# Fitting a minibinder to the helical face of a DUF982 protein

The binder covers a mostly helical surface on its target, a DUF982 domain-containing protein from Hyphomicrobiales. One target helix presents aromatic and other nonpolar side chains, while a second carries several glutamates. Every structure and binding outcome described here comes from computational prediction, with nothing measured.

Target sequence: MDFTPNVWIKDGDFSLREVVSVPDAAEFLEAWPHDRRSPFFYLAENAMQAAINGSIPVEEAREAFETFCTEAGILADEAPKD

The starting minibinder, 70 residues long: PPNFPKFSKSRLRYALRVLAARPSRPRFPFESFREIVREQRAKAEADGDEDAADIAEIEEEVDEALEELA

This is the structural model for those sequences.
């Protein structure tokens, strides 16, 4: 259940983390602090579970995760090229 | 199903605007969001919260978005 394209997120001050699949995103969400779980968190979590169950395409799950990352302020641009 | 924390009406409205603004508008995010909003309305009604009517309006907006996607 690989993302296409991958999702790049900020991991600390000067590094990026690549999130490459639905299971990878689900693992990241599970670690997200409970007191910071917005509606976007639960929408992304629901989308990961639905993709694992085969209820939605991976592309929809990716969009939900990207939206969560954007609203959490952790979404990076595409992979660093420079 | 997981039990969602109680969200304010402002937070719910913002989330709906973000979903509606995405260039790709598949049905599942709106169906998933409707589930959240329904629980939030039930919590507000149980607590006697004045926001229950406003949350019901948000639920109606989600239903309308789903009809537009049909």
């Amino acid at each position: 259940m690989d993302f296409t394209p991958n999702v790049w997120i900020k991991d600390g001050d000067f590094s990026l983390r690549e999130v490459v699949s639905v299971p990878d995103a689900a693992e990241f969400l599970e670690a997200w602090p409970h007191d910071r779980r917005s509606p976007f968190f639960y929408l992304a979590e629901n989308a990961m579970q639905a993709a694992i169950n085969g209820s939605i395409p991976v592309e929809e799950a990716r969009e939900a995760f990207e939206t969560f990352c954007t609203e959490a302020g952790i979404l990076a641009d595409e992979a660093p090229k420079d | 199903p997981p039990n969602f924390p109680k969200f304010s009406k402002s937070r719910l409205r913002y989330a709906l605007r973000v979903l509606a603004a995405r260039p790709s508008r598949p049905r599942f995010p709106f169906e998933s969001f409707r589930e959240i909003v329904r629980e939030q309305r039930a919590k507000a009604e149980a607590d006697g919260d004045e926001d229950a009517a406003d949350i019901a309006e948000i639920e109606e907006e989600v239903d309308e978005a789903l009809e537009e996607l049909a």

Each mutant is made from the best design so far and compared with it.

## The second helix and the N-terminal loop

In the binder's second helix, Phe28 lies against target Asn46, Ala47, Ala50 and Ile56, and Phe33 meets target Leu43. What happens with lysine in place of Phe28 and proline in place of Phe33? The pair is predicted to destabilize the complex severely, and the binder can no longer be placed reliably. A charge on a largely nonpolar patch and a proline within a helix could each be responsible.

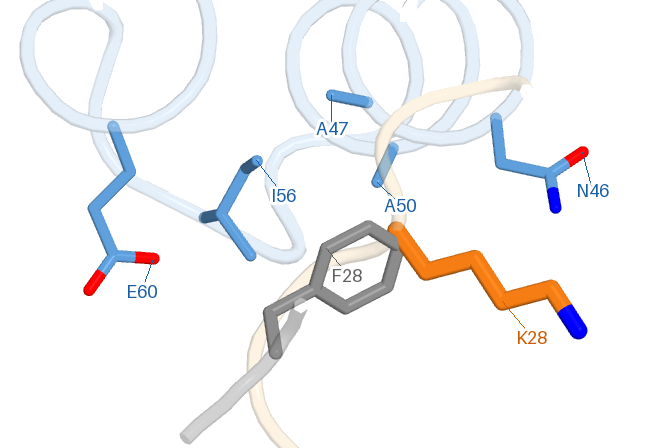
Lysine in place of Phe28, overlaid on the earlier pose, with the old side chain gray, the new one orange and target residues such as Ala47 and Ile56 blue. In every panel, a dashed line is a polar contact in that particular model; the text follows the consensus of the predictions, so the two can differ.

How does leucine in place of Phe28 fare alone on that four-residue patch? It comes out about level in the prediction and is not kept. Leucine reaches only target Ala47 and Ile56, and binder Phe33 and Ile36 lose touch with target Leu43, yet this smaller nonpolar group apparently suffices.

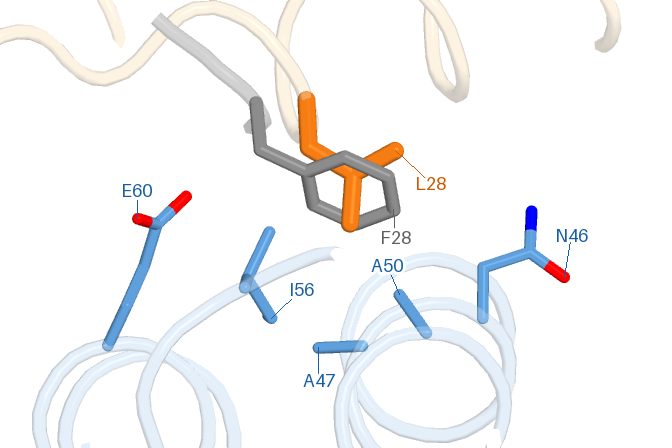
Leucine in place of Phe28, beside target Asn46, Ala47, Ala50 and Ile56.

Phe4, in the binder's N-terminal loop, rests on target Tyr42. What does methionine in place of Phe4 do? It is predicted to stabilize the complex and is carried forward. Met4 still meets Tyr42, which now also contacts binder Ile36. A flexible chain may let both residues settle around the target's ring.

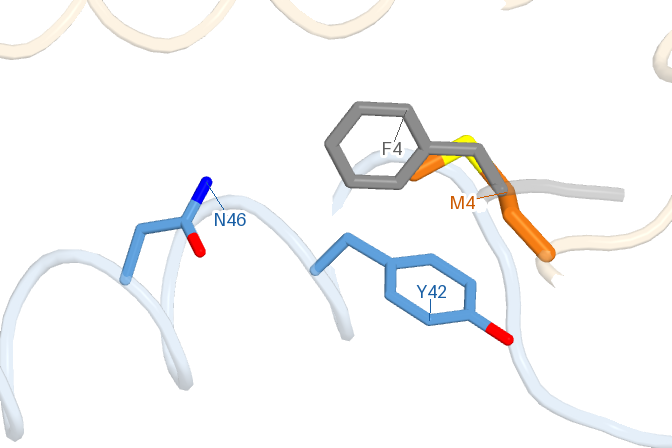
Methionine in place of Phe4, near target Tyr42 and Asn46.

And tryptophan in place of Met4, against the same tyrosine? This mutant underperforms in silico. Trp4 keeps the contact, but binder Ile36 loses target Tyr42 and binder Arg22 stops leaning on target Glu63. The bulky ring may shift how the binder sits.

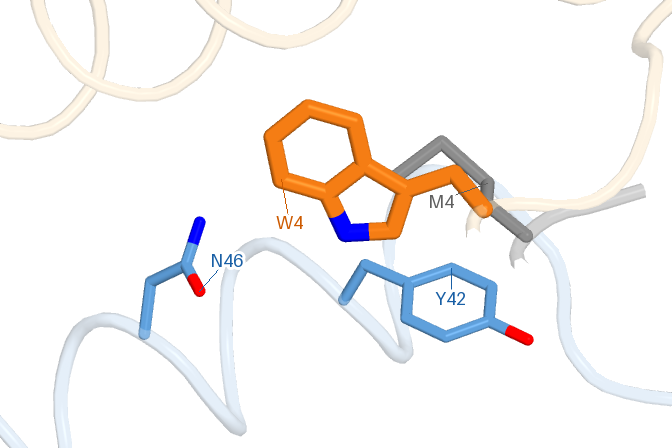
Tryptophan in place of Met4, near target Tyr42 and Asn46.

Ser32, in the binder's second helix, forms a hydrogen bond with target Asn46. What follows from methionine in place of Ser32? The mutant is less likely to bind, by the model. Methionine touches Asn46 without the hydrogen bond, suggesting that a small hydroxyl suits this amide better.

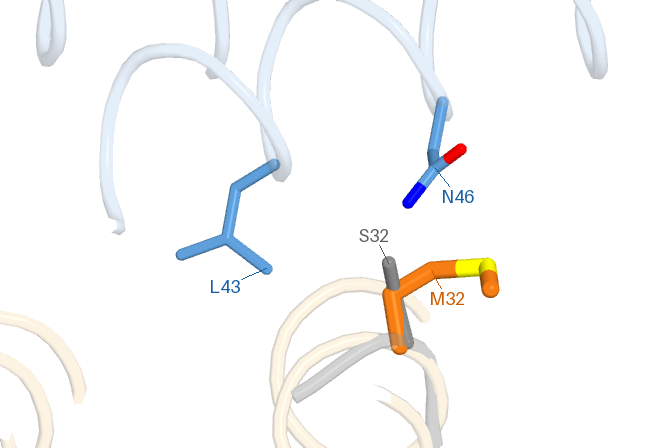
Methionine in place of Ser32, beside target Leu43 and Asn46.

Pro29, in the same binder helix, only grazes target Leu43 and Glu60. Does alanine in place of Pro29 matter? The replacement is predicted to be harmless, with no gain, so proline stays. Alanine grazes the same residues, and the proline ring seems dispensable.

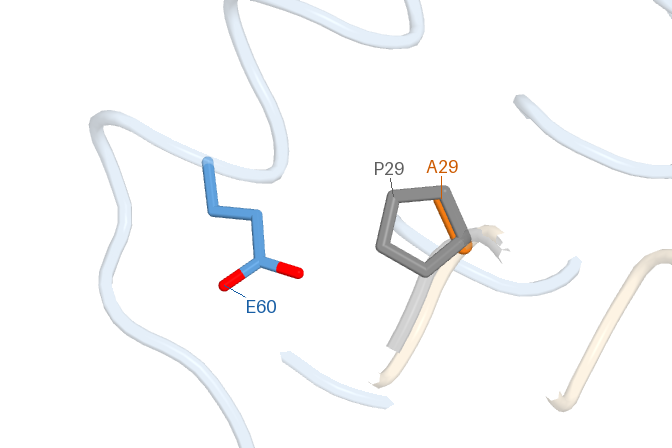
Alanine in place of Pro29, near target Glu60.

The binder's loop residue Phe7 covers target Arg37, Ser38, Pro39 and Tyr42. What about tryptophan in place of Phe7, together with leucine in place of Phe28 on the patch around target Ala47? The mutant comes out behind in the prediction. Trp7 loses target Arg37, Leu28 reaches only target Ala47 and Ile56, and the binder gives up both Ser32's hydrogen bond and Ile36's contact with target Tyr42. Leucine's earlier neutrality casts suspicion on tryptophan or the combination, but Trp7 is not tested alone.

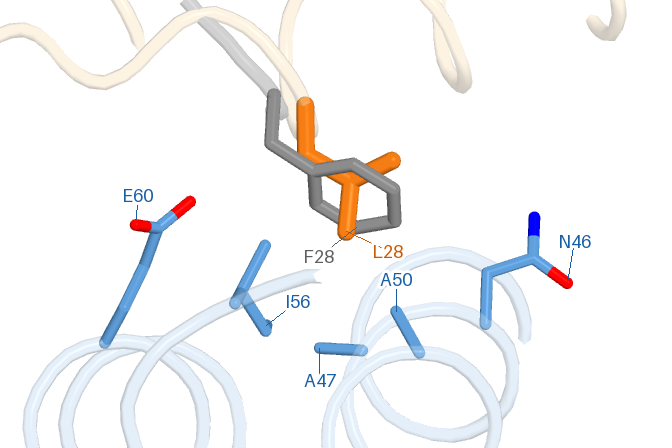
Leucine in place of Phe28 in the double mutant, near target Ala47 and Ile56.

## The first helix, the following loop and the periphery

In the binder's first helix, Tyr14 and Val18 both contact target Phe40, and Tyr14 also touches and hydrogen-bonds to target Glu71. What comes of tryptophan in place of Tyr14 with leucine in place of Val18? Together they are predicted to be very harmful, leaving no dependable binding arrangement. Losing the hydroxyl or crowding Phe40 with larger groups could explain this, and the two effects cannot be separated.

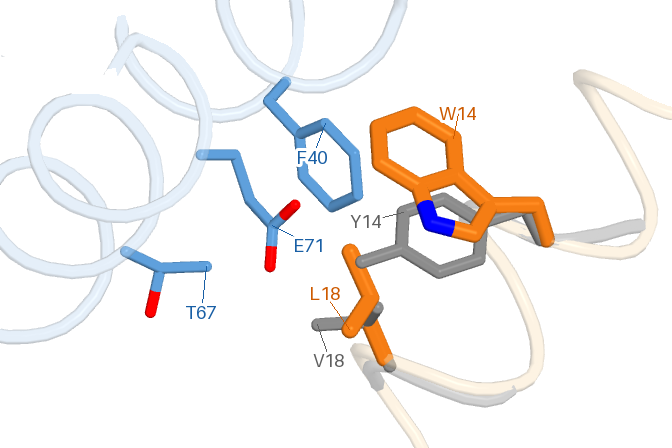
Tryptophan and leucine in place of Tyr14 and Val18, overlaid on the earlier pose near target Phe40, Thr67 and Glu71.

Pro26, in the binder loop after that helix, touches target Glu60. How does phenylalanine in place of Pro26 perform? It outperforms in silico and joins the best design so far. The ring lies along target Glu59, Glu60 and Glu63. Contact with their carbon chains might help, as might freeing the backbone from proline's constraint.

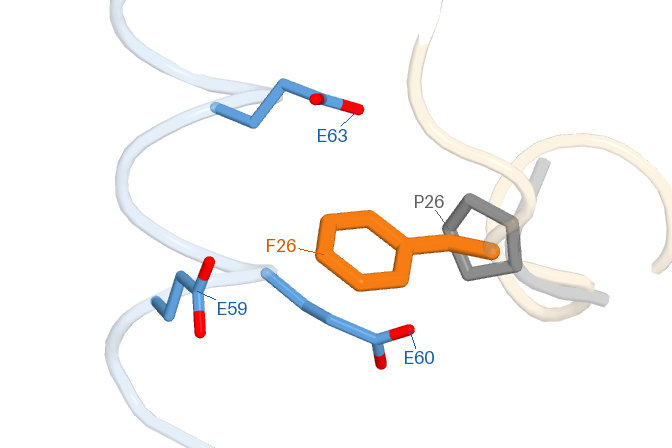
Phenylalanine in place of Pro26, beside target Glu59, Glu60 and Glu63.

Asp47 in the binder's second helix and Ala65 in its third have no lasting contact with the target. What is the effect of glutamate in place of Asp47 plus valine in place of Ala65? The prediction is essentially unchanged, and the pair is set aside. Neither new residue engages the target, which probably explains the indifference.

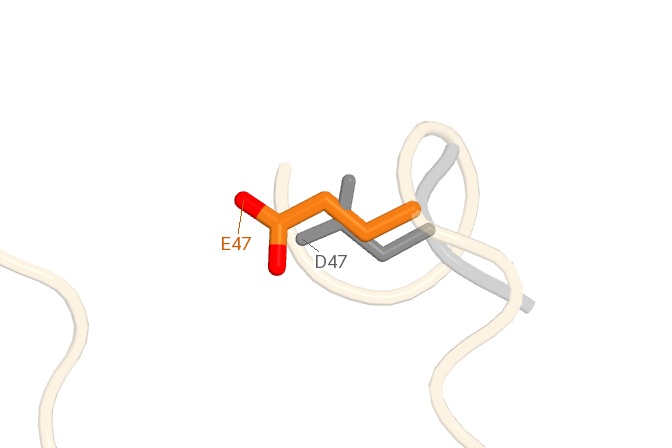
Glutamate in place of Asp47, with no target residue close enough to show.

Back at the target's three glutamates, what does asparagine in place of Phe26 do? The mutant is about as likely to bind, by the model, and Phe26 stays. Asn26 touches only target Glu60, and binder Ser24 loses a hydrogen bond to target Glu63. Since such different side chains fare alike, the earlier gain may owe more to removing proline than to adding a ring.

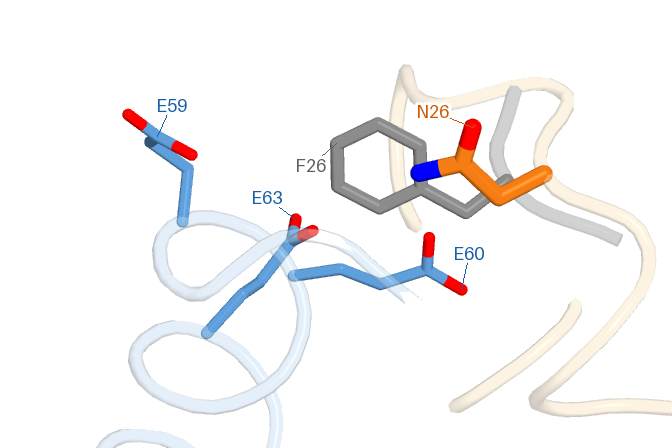
Asparagine in place of Phe26, beside target Glu59, Glu60 and Glu63.

Like binder Ala65, Ser10 in the binder's first helix makes no persistent target contact. What about aspartate in place of Ser10 with valine in place of Ala65? This mutant comes out ahead in the prediction, and both replacements are kept. Neither gains a steady partner on the target, so contacts do not explain the result. Val65 was part of a neutral pair earlier, which hints at Asp10 without isolating it.

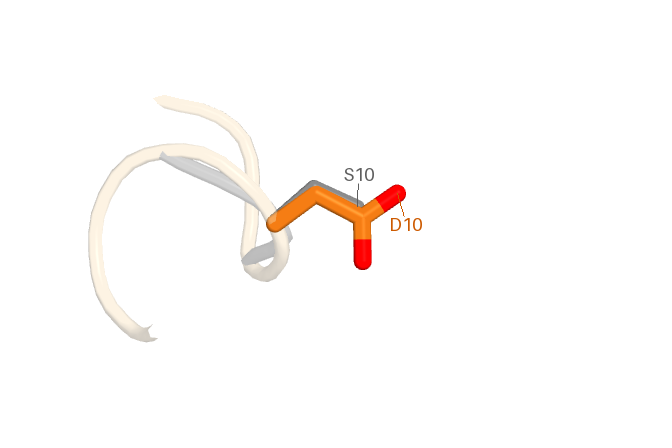
Aspartate in place of Ser10, with no target residue close enough to show.

## The nonpolar center and its acidic border

On the patch formed by target Asn46, Ala47, Ala50 and Ile56, how does valine in place of Phe28 fare? It is predicted to destabilize the complex greatly. Valine reaches only Ile56, although binder Arg11 picks up target Ser38. Shorter than the tolerated leucine, it probably cannot span the patch, and its branching next to the backbone is less suited to a helix.

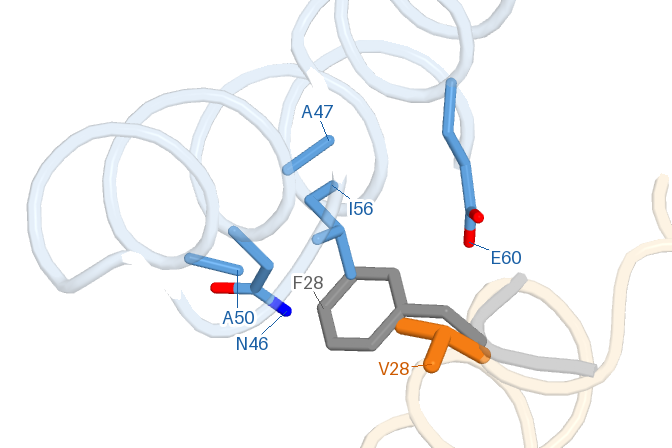
Valine in place of Phe28, beside target Asn46, Ala47, Ala50 and Ile56.

Binder Pro29 now just brushes target Leu43, while Ser32 keeps its hydrogen bond to target Asn46. What happens with tryptophan in place of Pro29 and phenylalanine in place of Ser32? The mutant falls far behind in the prediction. Trp29 meets target Glu63 and Ala64, and Phe32 meets target Tyr42, Leu43 and Asn46. However, the hydrogen bond disappears, as does the packing of binder Arg22 on Glu63 and binder Ile36 on Tyr42. The new rings may displace more useful interactions.

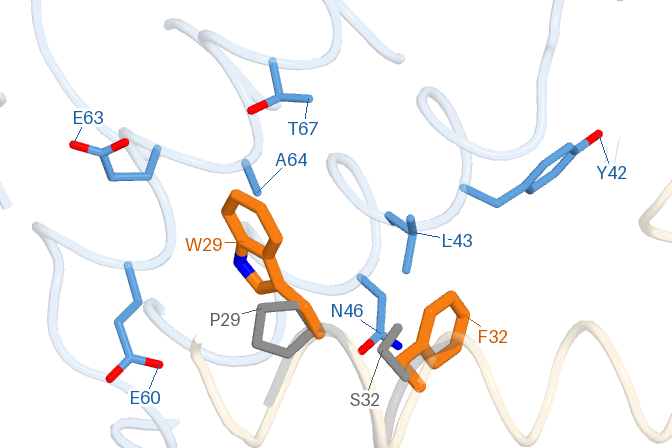
Tryptophan and phenylalanine in place of Pro29 and Ser32, near target Tyr42, Leu43, Asn46, Glu63 and Ala64.

Leu19, in the binder's first helix, sits against target Leu43. What does histidine in place of Leu19 bring? The mutant is much less likely to bind, by the model. Histidine only skims target Phe40, Leu43, Ala64 and Thr67. A flat, polar ring seems a poor substitute for a snug fit between two leucines.

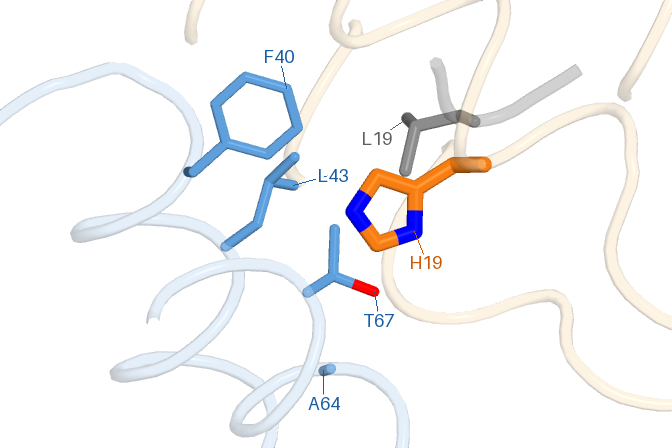
Histidine in place of Leu19, among target Phe40, Leu43, Ala64 and Thr67.

How does the patch around target Ala47 take to tryptophan in place of Phe28? The replacement is predicted to be harmful. Tryptophan touches the same four target residues as phenylalanine, so the contacts alone give no reason. Its larger ring may simply fit less comfortably.

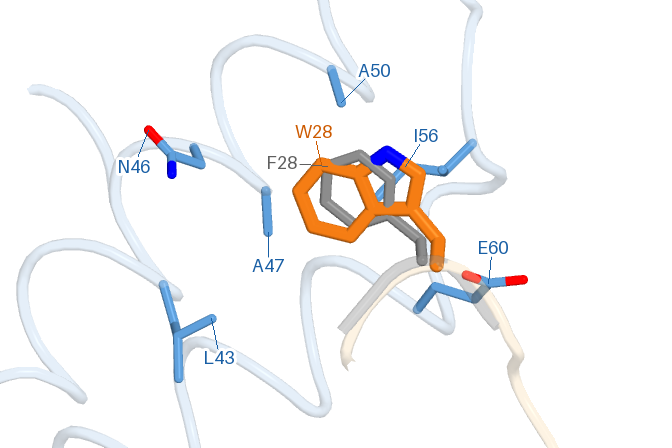
Tryptophan in place of Phe28, beside target Asn46, Ala47, Ala50 and Ile56.

The binder's loop residue Arg22 lies against target Glu63 and forms a salt bridge with it. What changes with asparagine in place of Arg22? The mutant underperforms badly in silico. Asn22 has no stable target contact, and binder Ser24 loses its hydrogen bond to Glu63. Arginine's reach and positive charge probably hold this loop against the acidic helix.

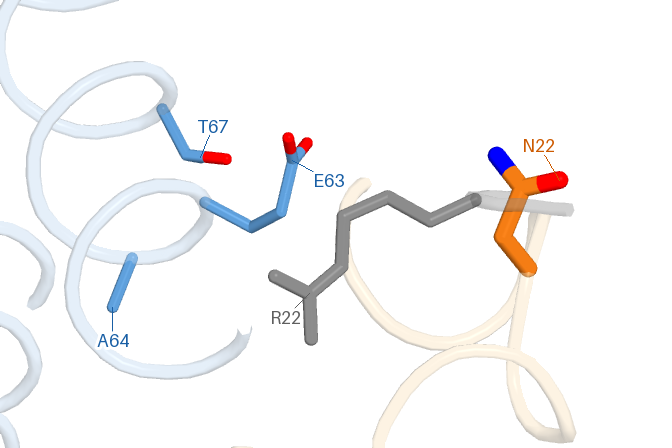
Asparagine in place of Arg22, near target Glu63, Ala64 and Thr67.

Where the binder's second helix meets target Leu43, what does leucine in place of Phe33 do? It is predicted to be roughly neutral and is not adopted. Leu33 makes only glancing contact with Leu43, while binder Arg11 gains target Ser38 and Pro39. Either the ring contributes little or the new contacts compensate.

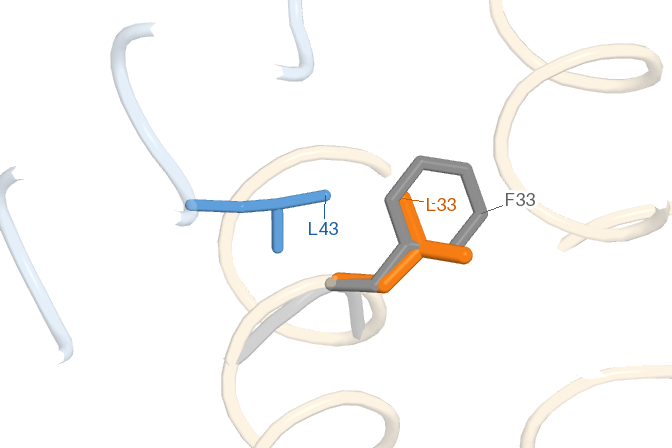
Leucine in place of Phe33, beside target Leu43.

A turn further along, binder Ile36 contacts target Tyr42 and Leu43. How does phenylalanine in place of Ile36 compare? It comes out far behind in the prediction. Phe36 keeps Tyr42 but trades Leu43 for target Pro39, and binder Phe7 loses target Arg37. The ring may be too large for the space that isoleucine fills.

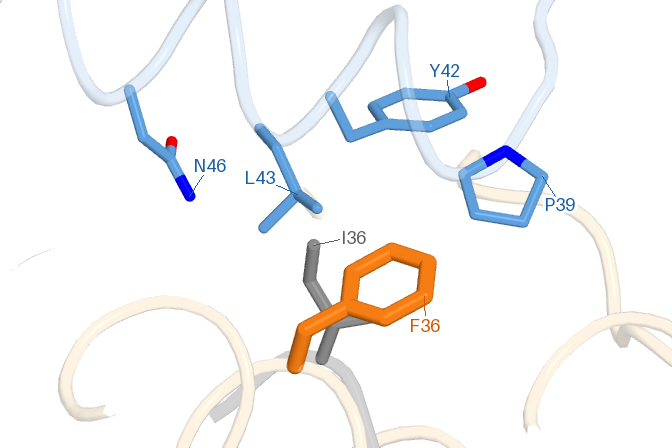
Phenylalanine in place of Ile36, near target Pro39, Tyr42, Leu43 and Asn46.

## The whole interface

The best design overall carries Met4, Asp10, Phe26 and Val65, and it comes out far ahead of the starting design in the prediction, with a confidently modelled interface.

Its sequence: PPNMPKFSKDRLRYALRVLAARPSRFRFPFESFREIVREQRAKAEADGDEDAADIAEIEEEVDEVLEELA

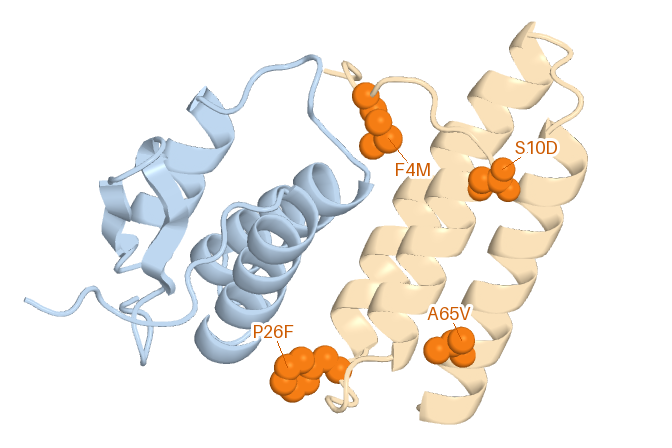
The final complex, with the target pale blue, the binder pale orange and the side chains that differ from the start as orange spheres.

The predictions favor closely sized nonpolar side chains at the center: binder Leu19 and Ile36 against target Leu43, and phenylalanine at binder position 28 over target Ala47, Ala50 and Ile56. Leucine is tolerated as a single replacement at binder position 28 or 33. Beside target Tyr42, flexible methionine is preferred at binder position 4. Binder Phe7, Tyr14 and Val18 cover the region around target Pro39 and Phe40 and seem worth keeping, though the evidence comes only from paired replacements.

Around this center, the predictions favor specific polar partners: a long, positive Arg22 for target Glu63 and a small, hydrogen-bonding Ser32 for target Asn46. Binder position 26 does about equally well with phenylalanine or asparagine, and Asp10 with Val65 is predicted to help without steady target contact.

In the binder, the models argue against valine or tryptophan at position 28, histidine at 19, a short neutral residue at 22, and added bulk at 4, 32 or 36. On this surface, a side chain's fit and its effect on neighboring contacts appear to matter more than how much of the target it touches.